# Nanobody variants against a Chlamydia YbjN domain-containing protein

The target was a YbjN domain-containing protein from Chlamydia.

Target sequence: MTTWTLNHNNLTKFLTHAQLEPSLERESGLIYITVPAGEHELPLFFVIRNEGEVLQLVCYFPYQIQQNQRDTTARLLHLVNRDIDIPGFGMDEEQNIIFYRLVIPCLKGEINEDLLRVYIDTIKLICDSFFHAIGLISTGNMDLDELKKQAKLENNQSDQLEP

Starting nanobody, numbered sequentially along the chain: QVQLVETGGGLVQPGGSLRLSCTASGFFLHFYYNYWVRQAPGKGLEWLSEIFKFSGKTSYADSVKGRFTISRDNAKNTLYLQMNSLQPDDTAVYFCAKASKKAGRNLGALDYWGQGTQVTVSS

Structure prediction before any mutation:
């Protein structure tokens, strides 16, 4: 059980030792890893804020939200957020991108690495679980009522979008 | 739907410069490896440059290294090729392309191609 000061060097060291293959995004300098979802890889960014007192994890989705699907996509993300233990999903309407964002308070600028590993694994599961549904709705390839109907037909599965 | 559209081609004198643009719609470029490829008249396809998904690391063919620069503006969803010290042998149709997995020099692994833009280098 290891706790360390949250800074760029220690975070990179942890991610490297955990074999998560961290990289830097060239323009922002932000640390990220890739996480699988469907047949894609998604970037999961680690943003250190307030001199290490806040760690923000943000995973971006590859779908460009179609103009006529913004309201429906927002509705879908709301329904998904109701069904997950650690919400949540959001959308940037100016860039038409979907993300999952988690904010971790880090008391005294310190973070527990076992807990961070649990958060990373949870984000991987959540993003993968909803990847295709988010893609279908945001790109206009299925309407929300049809998605809900299919989810009821498969209602023995724990990750459906219905309340 | 998915589109890649190249612009910025044209006629330029030897030693001149051009910047090509490739704008994507329907998807975000930085989720993919992006490529510049050219085809000279009567010739095959020639791989020129690669920029990595997410990280933005770059690589170049020896024939253009030091003269051409690939870059990507994620906010504008646009890929660029800055071409300097152009010579008649650079005359070609230039294409942008993308791949989900690193294609390297394997042009058959590229998932989608733009329609191309003509670059002509002559006096």
């Amino acid at each position: 059980m290891t706790t360390w000061t949250l800074n760029h060097n220690n975070l990179t060291k942890f991610l490297t030792h955990a074999q998560l293959e961290p990289s830097l995004e060239r323009e922002s300098g932000l640390i990220y890893i890739t996480v699988p979802a469907g047949e894609h890889e998604l970037p999961l960014f680690f943003v250190i804020r307030n001199e290490g007192e806040v760690l923000q994890l943000v995973c971006y989705f590859p779908y460009q939200i179609q103009q006529n699907q913004r309201d429906t996509t927002a509705r879908l993300l709301h329904l998904v957020n109701r069904d997950i233990d650690i919400p949540g999903f959001g959308m940037d309407e100016e860039q038409n991108i979907i993300f999952y964002r988690l904010v971790i308070p880090c008391l005294k600028g310190e973070i527990n690495e076992d807990l961070l590993r649990v958060y990373i694994d949870t984000i991987k599961l959540i993003c993968d679980s909803f990847f295709h549904a988010i893609g279908l709705i945001s790109t206009g390839n299925m309407d929300l009522d049809e998605l809900k109907k299919q989810a009821k037909l498969e209602n023995n599965q724990s990750d459906q979008l219905e309340p | 739907q998915v589109q890649l559209v190249e612009t910025g081609g044209g006629l330029v004198q030897p030693g001149g410069s051009l910047r090509l643009s490739c704008t994507a719609s329907g998807f975000f470029l930085h989720f993919y490896y992006n490529y510049w490829v050219r085809q000279a008249p009567g010739k095959g396809l020639e791989w020129l440059s690669e920029i990595f998904k997410f990280s933005g690391k770059t690589s170049y063919a020896d024939s253009v290294k030091g003269r051409f620069t690939i870059s990507r503006d994620n906010a504008k969803n646009t890929l660029y090729l800055q071409m300097n010290s152009l010579q008649p042998d650079d005359t070609a149709v230039y294409f942008c392309a993308k791949a989900s997995k690193k294609a390297g020099r394997n042009l058959g692994a590229l998932d989608y191609w733009g329609q191309g833009t003509q670059v002509t280098v002559s006096s």

Every structure and binding effect described here was computed rather than measured.

## F31M

With the starting design as the template, F31M lowered predicted affinity for the target. The edit replaced an aromatic ring in CDR1 with a flexible chain. Neither design could be placed reliably on the target, so no contacts explained the difference.

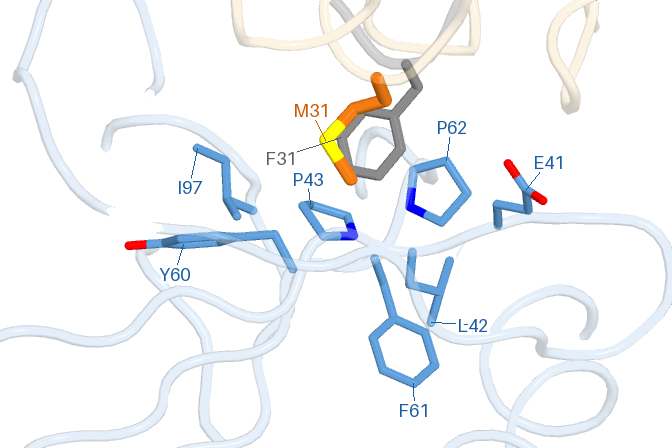
F31M near target Pro43, Tyr60, Phe61 and Pro62, with the old side chain in gray, the new one in orange and target residues in blue. In every panel, a dashed line is a polar contact in that particular model; the description keeps to bonds found in a majority of the models.

## H30R

H30R was predicted to be highly favorable for binding. With histidine at this CDR1 position, the nanobody had no well-defined position on the target. With arginine it gained one, and Arg30 formed a salt bridge with target Glu25 while resting against target Phe45. Arginine's longer reach and dependable positive charge probably suited this pairing of an acid and a ring. The variant became the template.

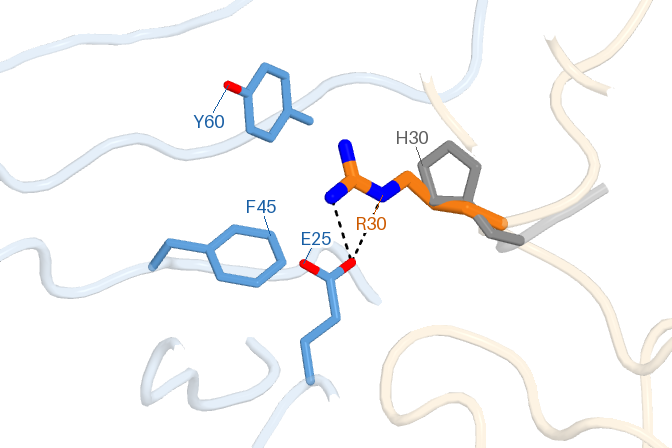
H30R beside target Glu25, Phe45 and Tyr60.

## R105P

All told, the R105P variant bound the target about as well as the template in the prediction. Neither arginine nor proline made a lasting target contact from this CDR3 position, which may explain why such a drastic swap mattered so little. The template kept Arg105.

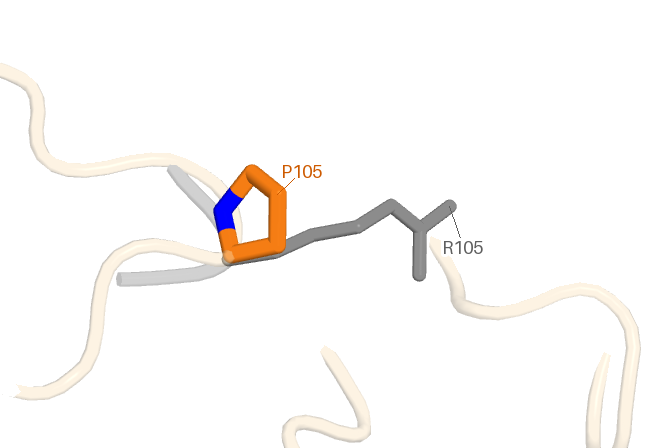
R105P, with no target residue near enough to draw.

## F54Y

On this prediction, F54Y would make binding weaker. In CDR2, Phe54 lay against target Tyr32, Thr34, Glu41 and Pro43. Tyrosine kept those neighbors, reached target Leu42 and hydrogen-bonded to the backbone of target Glu41. The binder's Gly56 backbone also gained a hydrogen bond to target Arg26.

However, binder Arg30, Lys57 and Asn74 lost their respective contacts with target Phe45, Arg26 and Glu25. Accommodating the hydroxyl may have shifted the nanobody at a cost the new bonds could not repay. Phe54 stayed.

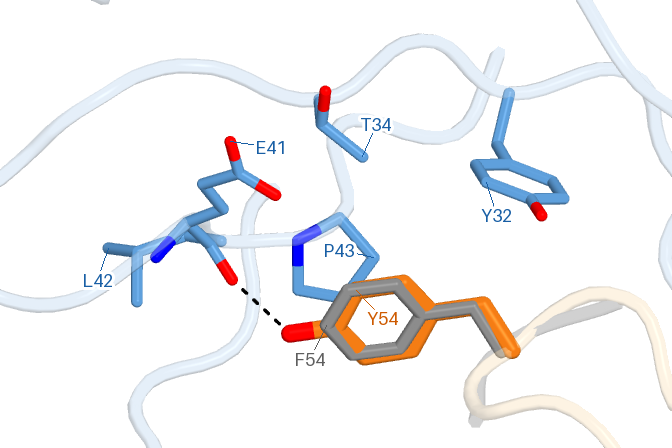
F54Y among target Tyr32, Thr34, Glu41, Leu42 and Pro43.

## F28Y/S55L

The computed effect of F28Y/S55L on binding was strongly negative. In the template, CDR1's Phe28 sat against target Pro62, Tyr63, Gln64 and Ile97. CDR2's Ser55 nestled against target Tyr32, and its backbone hydrogen-bonded to that residue and to the backbone of target Arg26. The variant had no reliable binding arrangement, and this comparison alone could not assign the loss to either edit. Both were dropped.

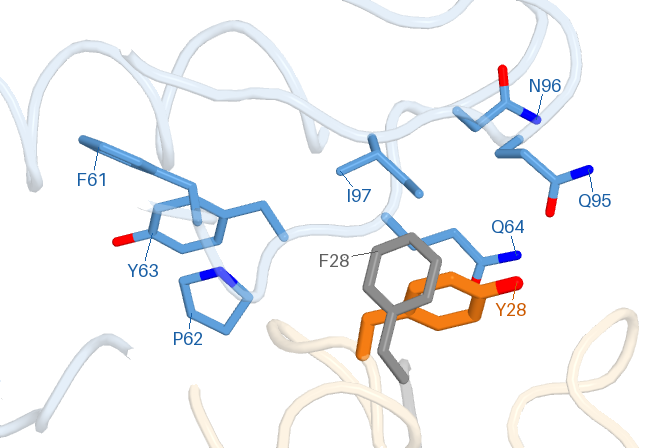
The F28Y edit of this pair, near target Pro62, Tyr63, Gln64 and Ile97.

## F31G

Relative to the template, F31G sharply lowered predicted affinity. The binder's Phe31 had covered a largely hydrophobic patch formed by target Pro43, Tyr60, Phe61 and Pro62. With glycine, no convincing complex emerged, and Phe31 was retained. Together with the earlier methionine result, this suggested that the patch favored a broad ring over a flexible chain or an empty space.

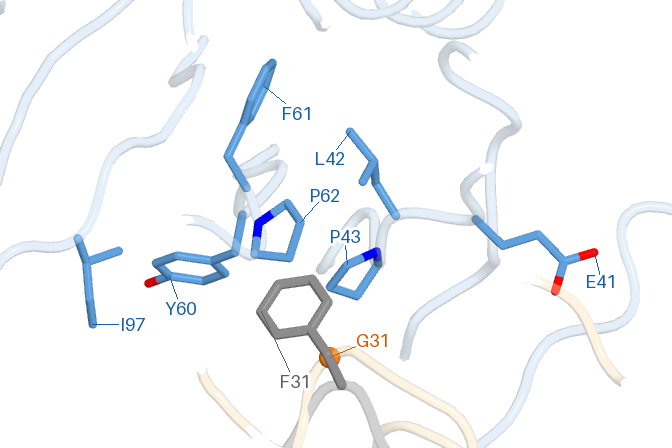
F31G facing target Pro43, Tyr60, Phe61 and Pro62.

## S55Q

S55Q came out as highly unfavorable for modelled binding. Ser55 had held the binder's backbone close to target Arg26 and Tyr32, whereas the glutamine variant could not be positioned with confidence. Backbone hydrogen bonds require a close approach, which plausibly left too little room for a longer side chain. The template kept serine.

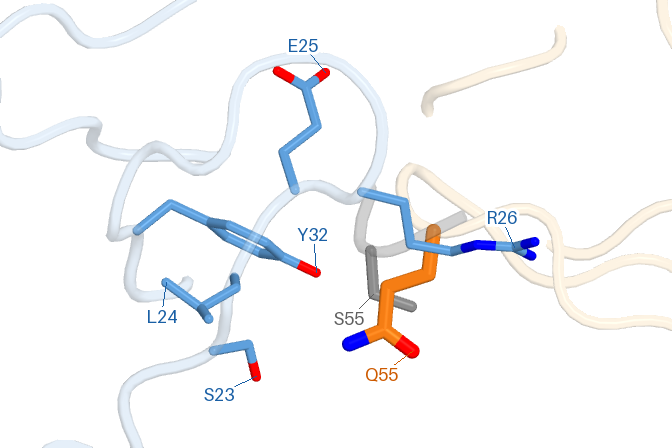
S55Q near target Leu24, Glu25, Arg26 and Tyr32.

## F54I

Overall, the F54I variant was predicted to bind far more weakly. The binder lost the ring that had lain against target Tyr32, Thr34, Glu41 and Pro43, and its placement became uncertain. Isoleucine is hydrophobic too, but its short, branched shape probably could not cover the same surface. The edit was set aside.

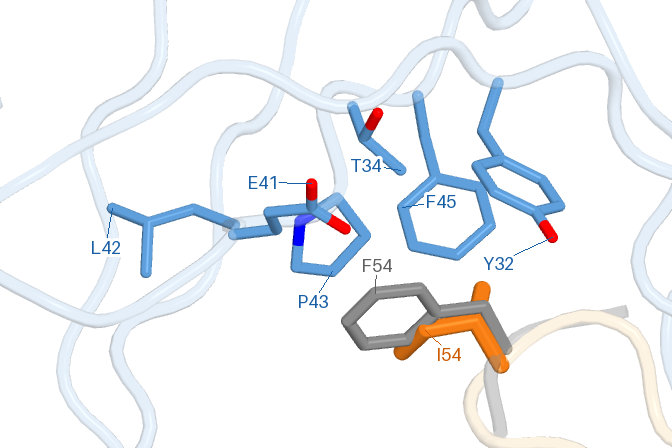
F54I beside target Tyr32, Thr34, Glu41 and Pro43.

## F28Y

By this calculation, F28Y alone would weaken binding. The binder's Tyr28 stayed against target Gln64 and Ile97 and hydrogen-bonded to the backbones of target Gln95 and Asn96, but gave up phenylalanine's contacts with target Pro62 and Tyr63. That appeared to be a poor trade, and the template was unchanged. The loss was smaller than with F28Y/S55L, implying that Leu55 had added to the damage there.

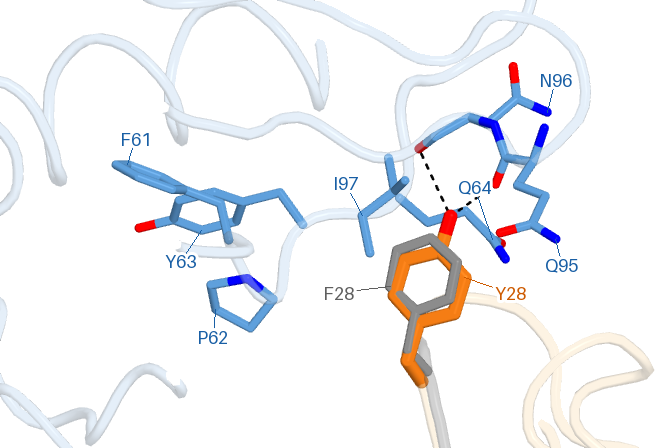
F28Y with target Pro62, Tyr63, Gln64, Gln95, Asn96 and Ile97.

## G56R/T58N

The predicted effect of G56R/T58N on binding was heavily negative. In CDR2, Gly56 and Thr58 had only grazed target Arg26. The new Arg56 formed a salt bridge with target Glu27, while Asn58 found no steady partner. Binder Gly26 and Phe28 gained backbone hydrogen bonds to target Gln64 and Pro62, respectively, and Phe28 also reached target Asn96.

Meanwhile, binder Arg30 lost target Glu25 and Phe45, and binder Ser55 lost its backbone bond to target Arg26. The lost interactions seemed to matter more than the new ones, though neither edit was tested alone. Neither was kept.

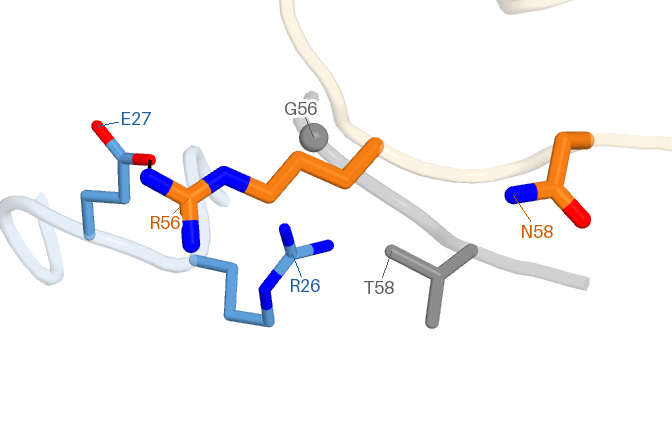
G56R/T58N next to target Arg26 and Glu27.

## F28L

With the template as the baseline, F28L raised predicted affinity. Leucine touched the same target residues as phenylalanine had: Pro62, Tyr63, Gln64 and Ile97. Elsewhere, binder Arg30 gained contact with target Tyr60, and binder Asp73 no longer sat near the like charge of target Glu27, although binder Lys57 and Asn74 lost their contacts with target Arg26 and Glu25.

The smaller side chain may have let the nanobody settle more comfortably. This variant, carrying F28L/H30R, became the template.

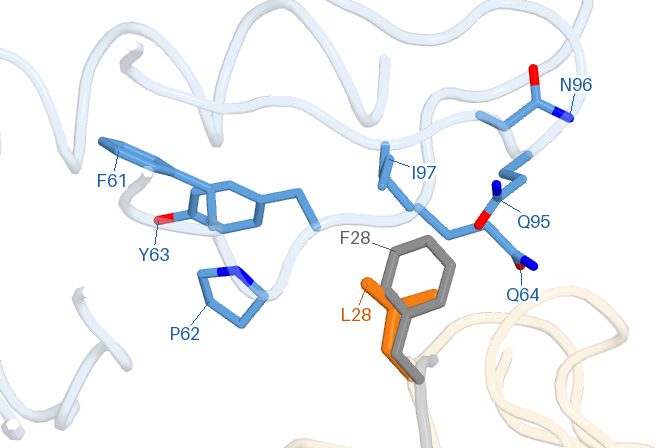
F28L against target Pro62, Tyr63, Gln64 and Ile97.

## K53Y

For binding to this target, K53Y was computed to be very unfavorable. Lys53 in CDR2 had formed a salt bridge with target Glu41, and with tyrosine no dependable complex was found. Losing the positive charge was a likely cause, though the ring's bulk could also have contributed. Lys53 stayed.

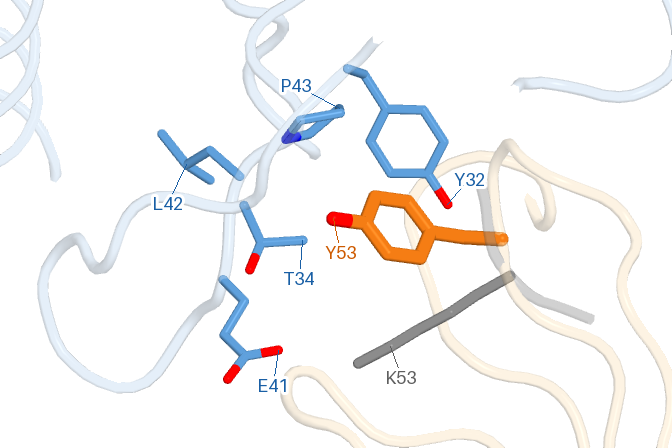
K53Y near target Tyr32, Thr34, Glu41 and Pro43.

## G56H/K57R

All told, the G56H/K57R variant was expected to bind much more weakly. Binder Gly56 and Lys57 had merely brushed target Arg26, yet replacing them left the nanobody without a clear placement. Such light contacts did not explain the loss. Both variants that replaced Gly56 fared badly, hinting that the loop needed glycine's flexibility, but each included a second edit. The template stood.

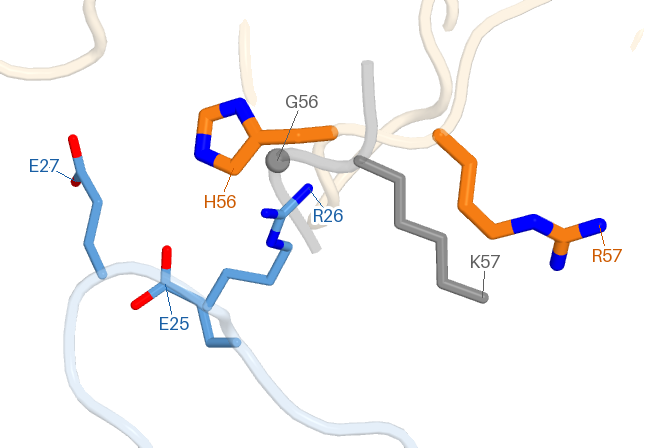
G56H/K57R alongside target Glu25, Arg26 and Glu27.

## F54L

On this prediction, F54L would make binding far weaker. Where the binder's Phe54 had fitted against target Tyr32, Thr34, Glu41 and Pro43, leucine gave no trustworthy arrangement. Tyrosine had preserved a defined complex here while isoleucine and leucine had not, suggesting that the site favored a flat ring, ideally without a hydroxyl. Phe54 was kept.

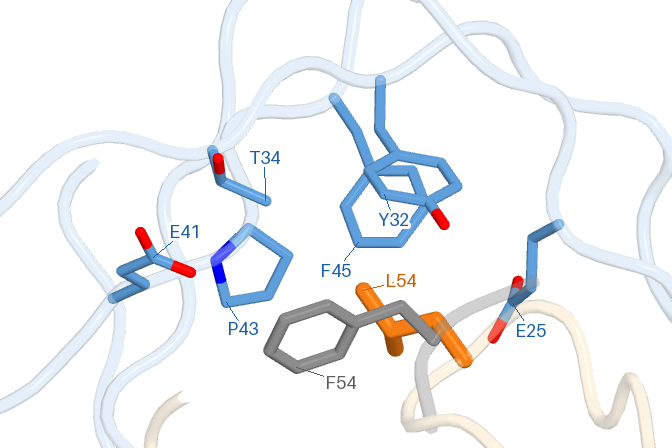
F54L among target Tyr32, Thr34, Glu41, Pro43 and Phe45.

## L28F/S55D

The modelled effect of L28F/S55D on binding was strongly negative. Locally, little changed: binder Phe28 met the same residues as leucine, and Asp55 preserved serine's contacts with target Arg26 and Tyr32. Binder Asn74 gained a hydrogen bond to target Glu27, but binder Arg30 came away from target Phe45 and Tyr60.

Undoing F28L probably accounted for part of the loss. Aspartate may have added to it by bringing a negative charge toward target Glu25 and Glu27. The pair was discarded.

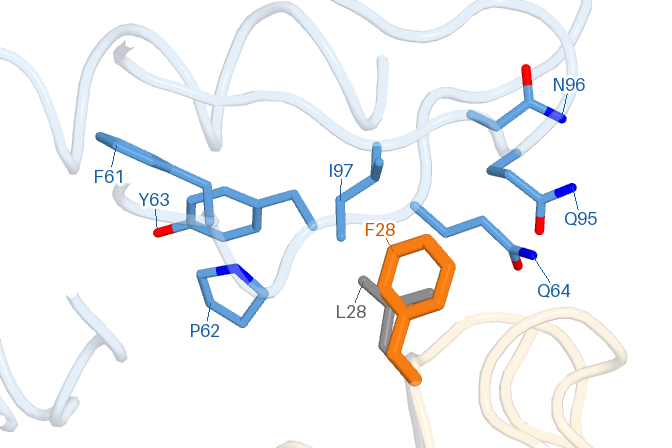
The L28F edit of this pair, beside target Pro62, Tyr63, Gln64 and Ile97.

## F52E/T58I

Compared with the template, F52E/T58I raised predicted affinity. In CDR2, Thr58 had only skimmed target Arg26, whereas Ile58 packed against it, plausibly using the nonpolar stretch of the arginine side chain. Binder position 52 had no consistent target contact as either phenylalanine or glutamate. The new packing offered one explanation, but the edits arrived together and neither could take sole credit. Both entered the template.

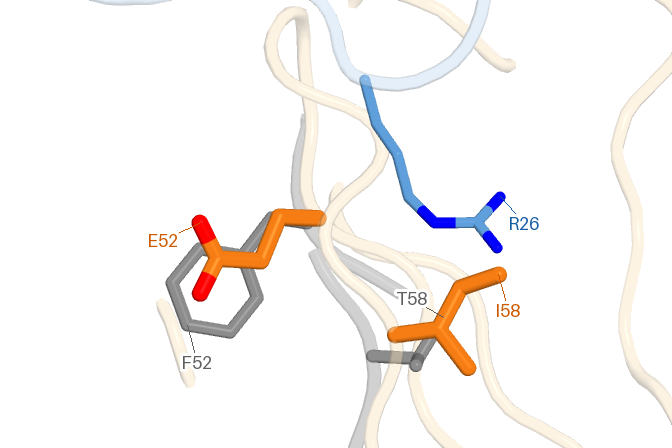
F52E/T58I with target Arg26.

## L28Y/I58T

L28Y/I58T was predicted to be highly unfavorable for binding. Binder Tyr28 kept leucine's neighbors and added hydrogen bonds to the backbones of target Gln95 and Asn96, while binder Thr58 slipped back to a glancing contact with target Arg26.

Binder Lys57 and Asn74 gained contacts with target Arg26 and Glu27, but binder Asp73 again approached that glutamate's negative charge. Binder Arg30 lost target Tyr60, and binder Phe31 lost target Leu42. A less comfortable fit and weaker packing at position 58 could both have contributed. Neither edit was kept.

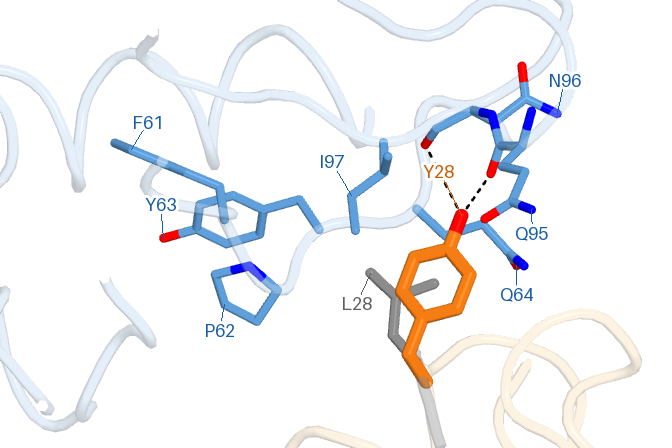
The L28Y edit of this pair, near target Pro62, Gln64, Gln95, Asn96 and Ile97.

## The resulting design: F28L/H30R/F52E/T58I

The best design in the series carried F28L/H30R/F52E/T58I. It had a confidently modelled interface and was predicted to bind far more strongly than the starting nanobody.

Final sequence: QVQLVETGGGLVQPGGSLRLSCTASGFLLRFYYNYWVRQAPGKGLEWLSEIEKFSGKISYADSVKGRFTISRDNAKNTLYLQMNSLQPDDTAVYFCAKASKKAGRNLGALDYWGQGTQVTVSS

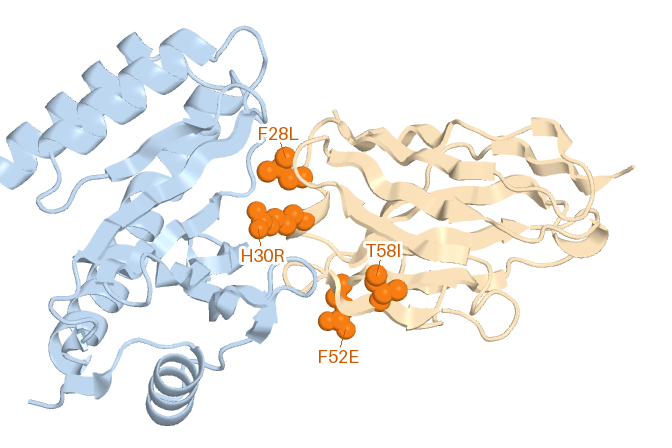
The whole final complex, with the target in pale blue, the binder in pale orange and side chains that differ from the start as orange spheres.

## What the predictions favored

CDR1 and CDR2 carried the modelled interface, with framework Ala75 also touching target Gln95. In CDR1, the predictions favored leucine over an aromatic ring at position 28, against target Pro62, Tyr63, Gln64 and Ile97. They favored arginine at 30, pairing with target Glu25 and lying against Phe45 and Tyr60, and phenylalanine at 31, covering the target's hydrophobic patch around Pro43 and Phe61. The backbone of binder Gly26 added a hydrogen bond to target Gln64.

In CDR2, they favored a positive lysine at 53 for target Glu41, a plain phenyl ring at 54 and a small serine at 55, where the binder's backbone met that of target Arg26. Isoleucine at 58 and glutamate at 52 were supported as a pair, and Gly56 looked safest left alone.

The changes to avoid were removing the rings at binder positions 31 and 54, replacing Lys53 with a bulky neutral residue, and enlarging Ser55. Tyrosine at 28 or 54 was also disfavored: it added hydrogen bonds, but existing packing was lost and predicted binding fell.